# Designing a minibinder against a Gerbera lipid-transfer protein

The target was a non-specific lipid-transfer protein from Gerbera hybrida, a member of a family of small, disulfide-stabilized plant proteins. The site was a largely hydrophobic surface formed by its helices, bordered by a loop bearing an asparagine, an arginine and an isoleucine.

Target sequence: ISCGQVTSGLVPCFGYLAAGGPVPPACCNGVRGLNNAAKTTPDRQTACGCLKGILAANTRINLNNANSLPGKCGISIGYKITPNIDCSKIH

Starting binder, 66 residues: NKVYKEIKKFLKKLKKKYEGKSKSAAAIADIFWDLFDFLVKKLGLSEKEAVKYIKLFKKDLKKIAQ

Structure prediction before any mutation:
């Protein structure tokens, strides 16, 4: 799994992540696809690192929207999305 | 057709903007976000249409991010 893969899967979510509102079905499909692709602990840690880097530099993303997104898609990732995530503790 | 031409022009600007820069997760996200914003805000496309075009140019965007 790569950060290009993570970002490209989340493109349908960009409007929601920035402005809130209804989550498009394509967004949840992307979230589900990435969740399914990240099957191993290293995969999940890599995906976490990608999200952390994206949040650290990207001012377009509302953190409340980002944290609400997995639940709105019926998916649990088991950690809070913040710029300060310790991705090495993700299993 | 006109959208394809505008995207090609915009991708040239993105290549120049990110030339020689770090290929961090932040840079990758900014490249995809820049095109998304261009399509929706400048060209007036719906978000669904913007997503379709971004998928068509996915390989080009990834090359900029490499």
């Amino acid at each position: 799994i790569s950060c290009g893969q993570v970002t490209s899967g989340l493109v349908p979510c960009f409007g929601y992540l920035a402005a809130g509102g209804p989550v498009p079905p394509a967004c949840c499909n992307g979230v589900r696809g990435l969740n399914n692709a990240a099957k191993t602990t290293p995969d999940r840690q890599t995906a976490c690192g990608c999200l952390k880097g994206i949040l650290a530099a990207n001012t377009r993303i509302n953190l409340n929207n980002a944290n609400s997104l997995p639940g709105k898609c019926g998916i649990s990732i088991g950690y809070k999305i913040t710029p300060n995530i310790d991705c090495s503790k993700i299993h | 057709n006109k959208v394809y031409k505008e995207i090609k022009k915009f991708l040239k600007k993105l290549k120049k903007k990110y030339e020689g820069k770090s290929k961090s997760a932040a840079a990758i996200a900014d490249i995809f976000w820049d095109l998304f914003d261009f399509l929706v805000k400048k060209l007036g496309l719906s978000e669904k249409e913007a997503v379709k075009y971004i998928k068509l140019f996915k390989k080009d965007l990834k090359k900029i991010a490499q």

In the starting model, the binder's second helix lay across the site. Its I28, A29, F32, W33 and F36 supplied nonpolar contacts, with the aromatic rings gathered around target F14, while its D34 and D37 formed salt bridges with target R60. From the binder's third helix, V51 and I54 met target V11.

All structures and effects on binding were predicted by computer, not measured. Each design was made from and compared with the best one so far, called the parent.

## The second helix, facing target F14, A57 and R60

W33E was predicted to be strongly unfavorable for binding. The binder's tryptophan had spanned target F14, L17 and A18 on a helix and R60 and I61 on the loop. With glutamate, the binder could not be placed reliably, so there were no new contacts to interpret. Any attraction to target R60 was probably poor compensation for losing a broad nonpolar surface. The parent was kept.

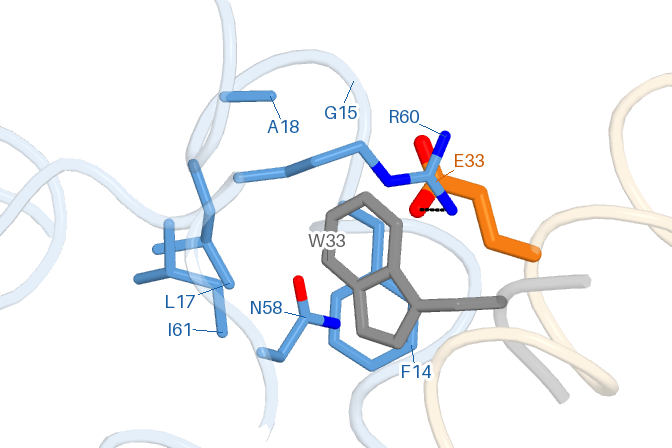
W33E beside target F14, L17, A18, R60 and I61, with the old side chain in gray, the new one in orange and target residues in blue. The close-ups each come from a single predicted structure, whose polar contacts are dashed; the description keeps to bonds found in a majority of the models.

The next design carried W33M. Relative to the parent, its predicted affinity was lowered. Methionine still reached target F14, R60 and I61, but not L17 or A18. Elsewhere, binder A25 gained contact with target I54, and binder D30 made a backbone hydrogen bond to target R60. A slim, flexible chain seemed to cover this patch less well than a flat indole ring, and W33 stayed.

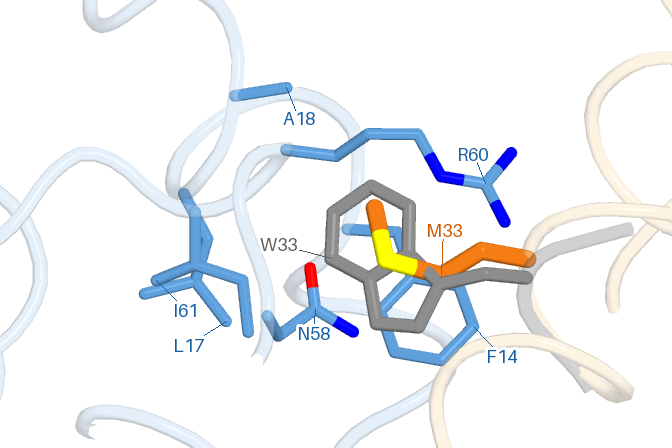
W33M, shown with target F14, L17, A18, R60 and I61.

Against the target, the A26G variant was predicted to perform better than the parent. Near the start of the binder's second helix, alanine had only grazed target G53 and A57. Glycine lay just as lightly against these and target I54, while binder W33 lost its contact with target A18. The contacts did not explain the gain. This design became the parent.

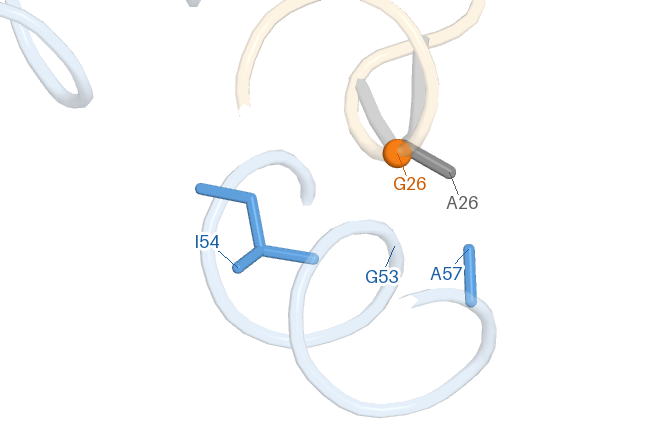
A26G, shown with target G53, I54 and A57.

With W33F, the complex was predicted to form slightly less readily. Phenylalanine preserved the contacts with target F14, N58, R60 and I61 but fell short of L17. Among other shifts, K58 and K62 on the binder's third helix lost touch with target S8 and G4, respectively. The smaller ring appeared to do most of tryptophan's job, though not all, and the edit was dropped.

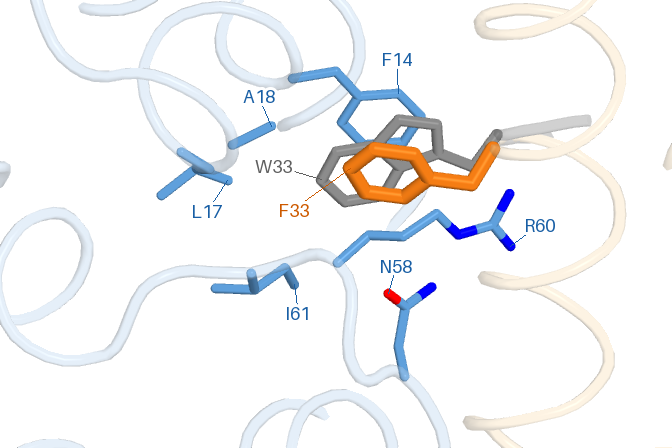
W33F, shown with target F14, L17, N58, R60 and I61.

If F36W were adopted, the prediction went, the parent would be matched as a binder. Either ring at this position, farther along the second helix, rested on target F14. Nearby, binder W33 gained contact with target A18 and a backbone hydrogen bond to R60 but lost its packing on N58, and the third helix shed some contacts. The added bulk found no new partner, and F36 remained.

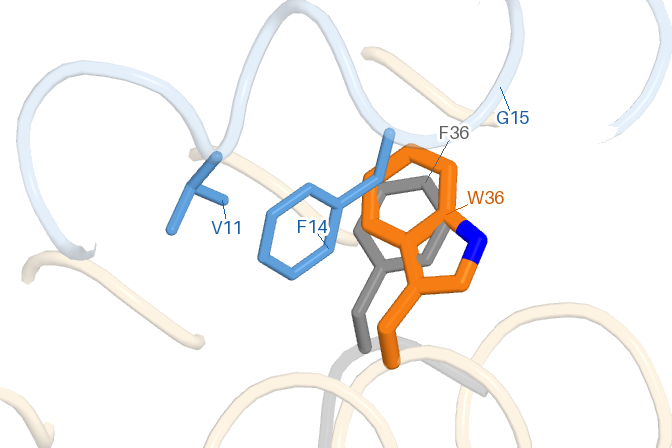
F36W, shown with target V11, F14 and G15.

## The target's N-terminal edge and the adjoining hydrophobic patch

Given K62T, the variant was expected to fall short of the parent in binding the target. Both side chains touched target G4 from the binder's third helix. Binder K58 even gained contact with target Q5, and binder D30 a backbone hydrogen bond to target R60, so the contacts offered no clear cause. Threonine's branched side chain suits helices less well than lysine does, which may have mattered. K62 was retained.

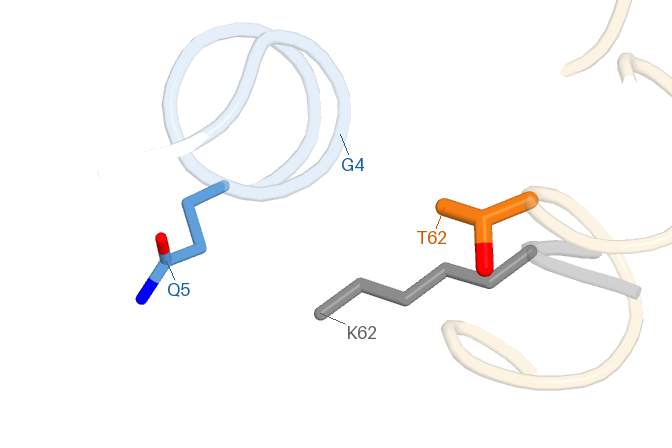
K62T, shown with target G4 and Q5.

Together, I28L, W33M and D37E were computed to be unfavorable for binding. On the second helix, L28 kept the contact with target T7, and E37 kept the salt bridge with target R60. Binder M33 held target F14 and R60 but gave up L17, N58 and I61. That shrinking footprint was a plausible cause, since W33M alone had also done worse, but the effects of the edits could not be separated here. None was carried forward.

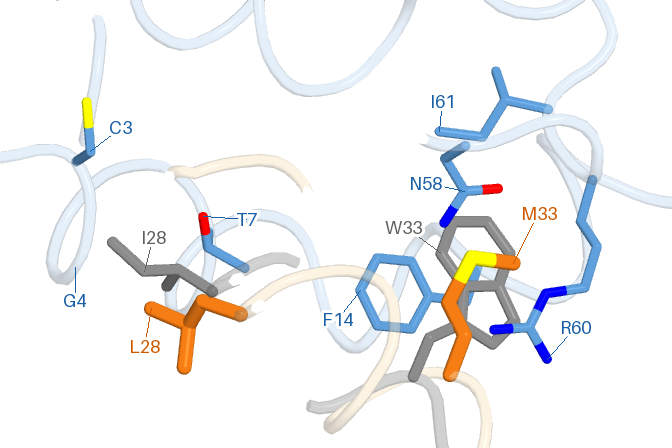
W33M and I28L, shown with target C3, T7, F14, R60 and I61.

The next design carried A29F. Relative to the parent, its predicted affinity was raised. From the second helix, alanine had reached only target I54. Phenylalanine kept that contact and extended to target T7, L10, F14, N58 and I61. The ring probably filled a nonpolar hollow between the target's helices and loop that a methyl group left open. Although some peripheral contacts disappeared, including that of binder A25 with target G53, this design became the parent, now holding G26 and F29.

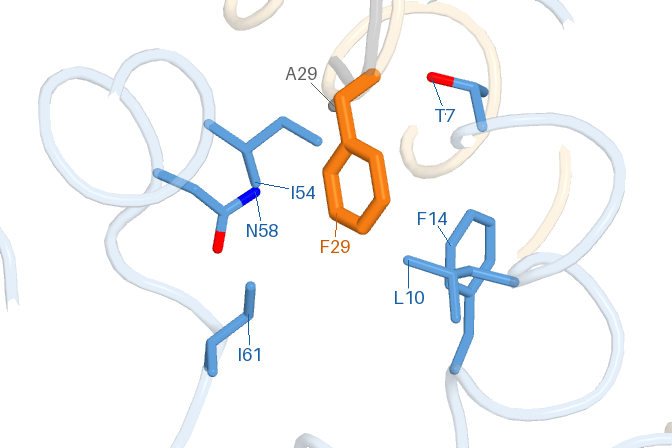
A29F, shown with target T7, L10, F14, I54, N58 and I61.

Against the target, the W33F variant of this new parent was predicted to perform worse. Tryptophan had touched target F14, A18, R60 and I61, whereas phenylalanine touched only F14 and R60. Binder F29, one helical turn away, also lost target T7 and L10. This suggested that the side chain at binder position 33 influenced how its neighbor was seated. W33 was kept.

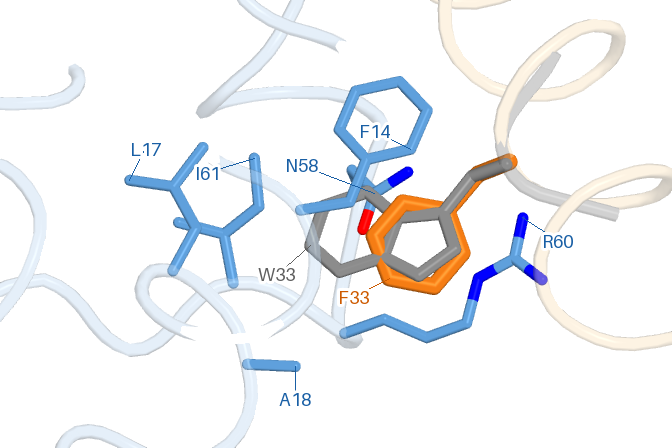
W33F, shown with target F14, A18, R60 and I61.

## The target loop at N58 and R60

With D30Q, the complex was predicted to form about as readily as before. In the parent, this second-helix aspartate made a hydrogen bond to target N58, along with a salt bridge and a backbone hydrogen bond to target R60. Neutral glutamine kept only that last bond, but added one to the backbone of target A57. One set of polar interactions may have roughly replaced another. The parent was unchanged.

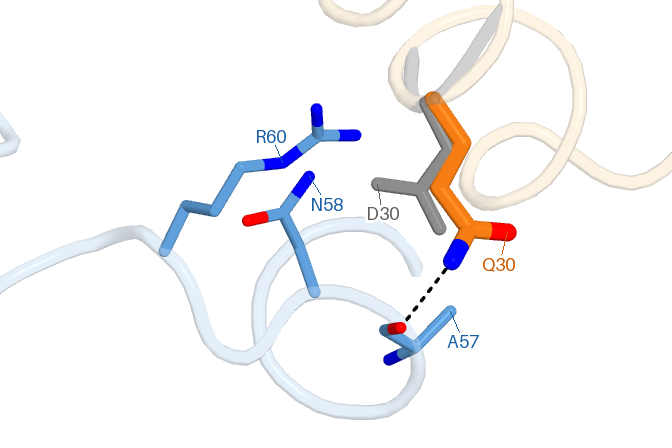
D30Q, shown with target A57, N58 and R60.

If D30E were adopted, the parent was expected to be slightly outperformed as a binder. Glutamate preserved the hydrogen bonds to target N58 and R60 and the salt bridge with R60, and it also lay against N58. Its extra methylene group seemed to add a little packing without sacrificing the charge. E30 was carried forward.

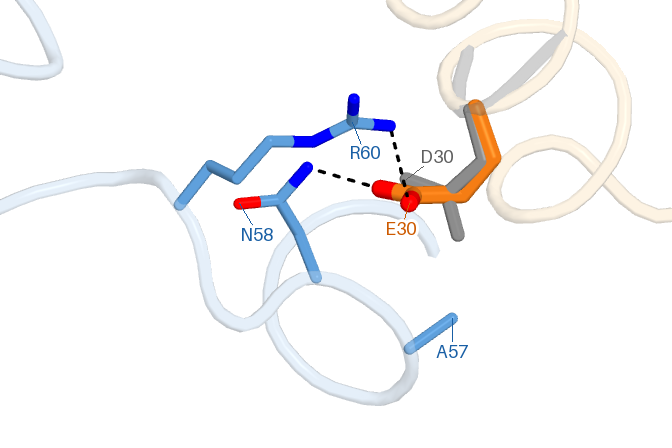
D30E, shown with target A57, N58 and R60.

## The helical surface around target V11, F14 and I54

Given I54L, the variant was expected to equal the parent in binding the target. On the binder's third helix, isoleucine had contacted target V11, and leucine contacted both V11 and F14. These side chains have the same size and similar hydrophobicity, so they probably buried much the same surface despite the added contact. The binder kept I54.

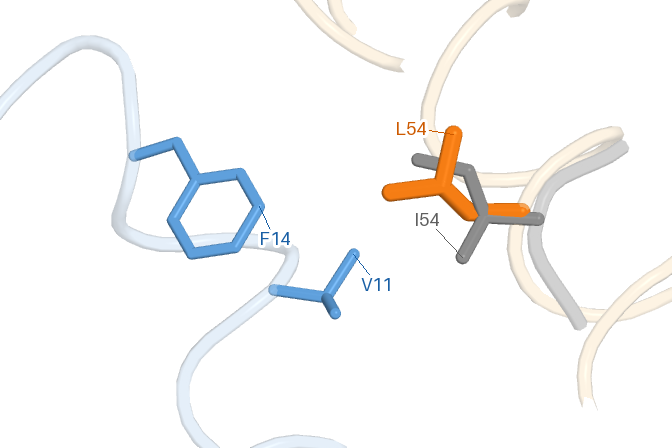
Binder edit I54L, shown with target V11 and F14.

F36W, now in a parent containing F29 and E30, had no appreciable effect on predicted binding. Tryptophan leaned on target F14 just as phenylalanine had, while binder E30 lost its backbone hydrogen bond to target R60. The smaller ring apparently covered the available surface already, and it stayed.

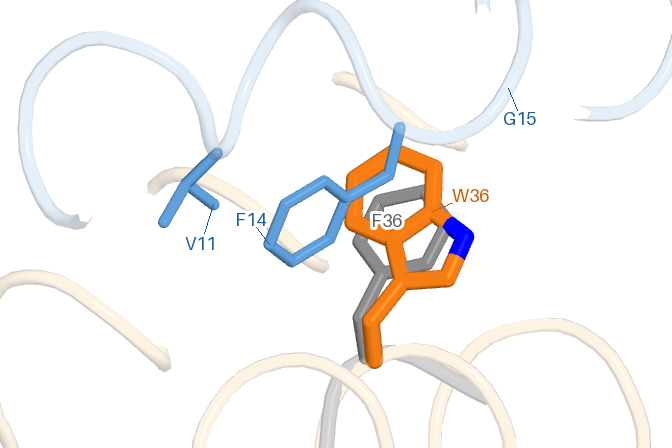
F36W, shown with target V11, F14 and G15.

The next design carried F29A. Relative to the parent, its predicted affinity was lowered. Restoring alanine removed the contacts with target T7, L10, F14 and I61, leaving only target I54. Binder E30 also lost its hold on target N58 and its backbone hydrogen bond to R60. New contacts from binder A25 and I28 did not make up the difference. The reversal supported the idea that the ring filled a hollow, and F29 was retained.

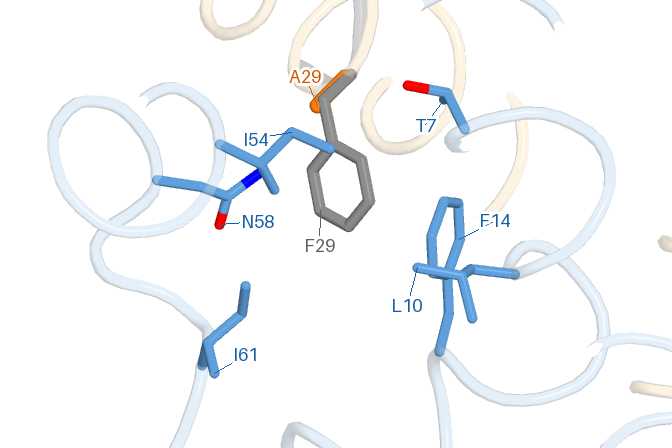
F29A, shown with target T7, L10, F14, I54 and I61.

## The ends of the second helix and the adjoining third helix

Against the target, the G26Q variant was predicted to perform on par with the parent. Where glycine had only brushed target G53, I54 and A57, glutamine settled against A57. Meanwhile, binder E30 lost its interactions with target N58, and binder F32 lost target V11, so gains and losses may have cancelled. Because a long side chain was tolerated, lack of room was an unlikely reason for glycine's earlier advantage over alanine. G26 remained.

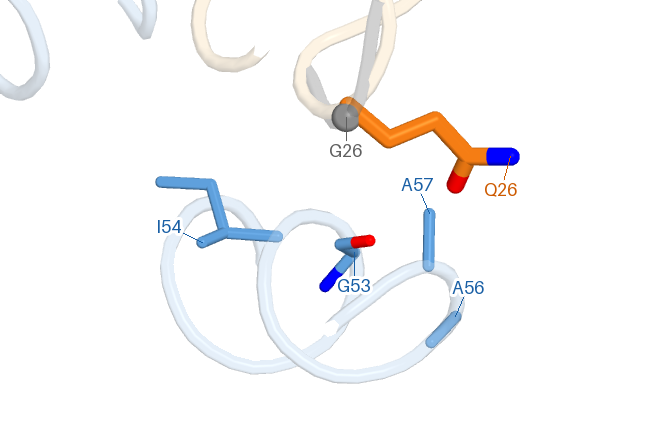
G26Q, shown with target G53, I54, A56 and A57.

With A25K, W33F and K55F together, the complex was predicted to form more readily. In the binder loop before the second helix, K25 touched target C3 as alanine had. Binder F33 kept target F14 and R60 but lost A18 and I61. On the third helix, K55 had made no lasting contact, whereas F55 lay against target V11 and P12.

Valine and proline offer good nonpolar surfaces for an aromatic ring, so F55 was a plausible source of the gain, particularly as W33F alone had been unfavorable. However, neither K55F nor A25K was tried alone, and the improvement could be assigned only to the combination. All three edits entered the parent.

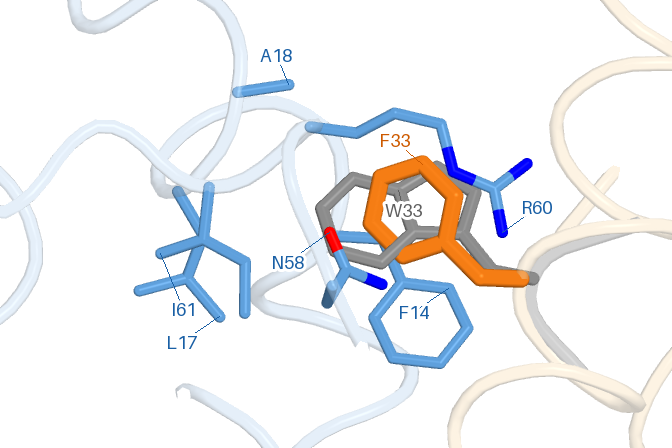
W33F, shown with target F14, A18, R60 and I61.

If F36W were adopted alongside F33, the parent was expected to be matched as a binder. Both the old and new rings contacted target F14 and G15. The losses elsewhere included the salt bridge between binder D37 and target R60, with little apparent cost. Even beside a smaller neighbor, tryptophan reached nothing new, and F36 was kept.

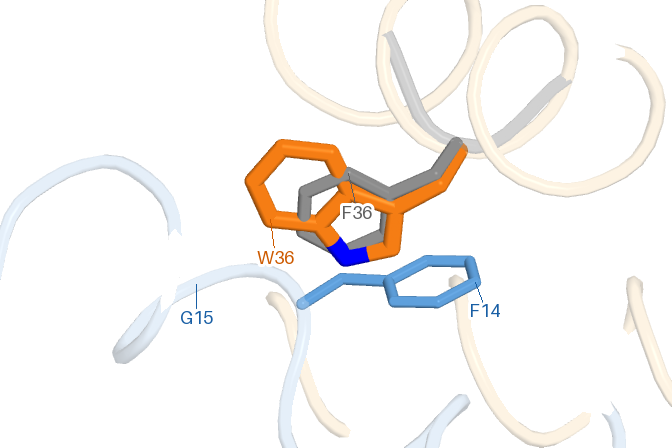
F36W, shown with target F14 and G15.

Given I28L, the variant was expected to equal the parent in binding the target. Early in the second helix, isoleucine had touched target C3, and leucine touched target T7 instead. Binder E30 regained its backbone hydrogen bond to target R60. The edit seemed to trade one modest edge contact for another, and it was not carried forward.

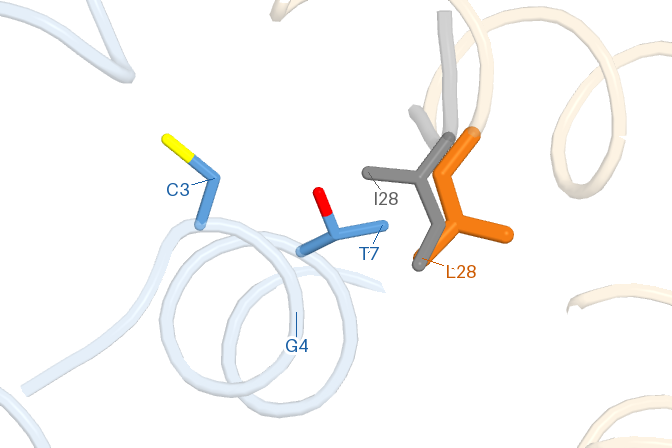
I28L, shown with target C3, G4 and T7.

A27M was predicted to be slightly favorable for binding. Neither alanine nor methionine at this second-helix position made a persistent contact with the target, so the interface did not account for the result. An effect within the binder itself was possible but unproven. The edit was kept.

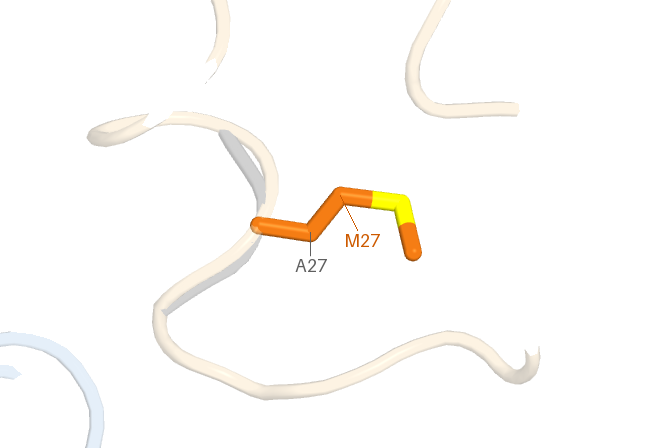
A27M, with no target residue near enough to be drawn.

## The whole interface

The A27M design was the best overall. It differed from the start by A25K, A26G, A27M, A29F, D30E, W33F and K55F. It was predicted to bind far better than the starting design, and its interface was modelled with confidence.

Final binder: NKVYKEIKKFLKKLKKKYEGKSKSKGMIFEIFFDLFDFLVKKLGLSEKEAVKYIFLFKKDLKKIAQ

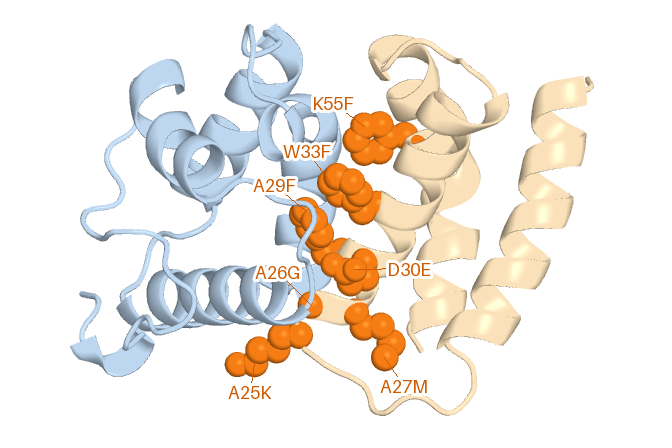
The whole final complex, with the target in pale blue, the binder in pale orange and the side chains that differ from the start as orange spheres.

The predictions favored a cluster of aromatic side chains around target F14, supplied by binder positions 29, 32, 33 and 36. The clearest case was phenylalanine at 29, which reached between target L10, F14, I54 and I61: adding it helped and removing it hurt. At binder position 33, tryptophan beat every single replacement, although phenylalanine served within the final combination. Phenylalanine was sufficient at 36, and F32 was never varied.

Beside that cluster, the favored designs presented acidic side chains to target R60 from binder positions 30, 34 and 37. Glutamate had a slight edge at 30, though the tolerance of glutamine suggested that this salt bridge was dispensable. On the binder's third helix, nonpolar residues at 51, 54 and 55 covered the patch at target V11 and P12, with the support for F55 coming only from a combined edit. The predictions also preferred glycine to alanine at binder position 26 and, slightly, methionine at 27, for reasons the contacts left open.

The choices to avoid, by these predictions, were glutamate at binder position 33 above all, followed by methionine there, alanine at 29 and threonine at 62. Extra bulk at the interface was favored where it reached uncovered nonpolar surface, as at 29, and brought nothing where it met the same target residues as before, as at 36.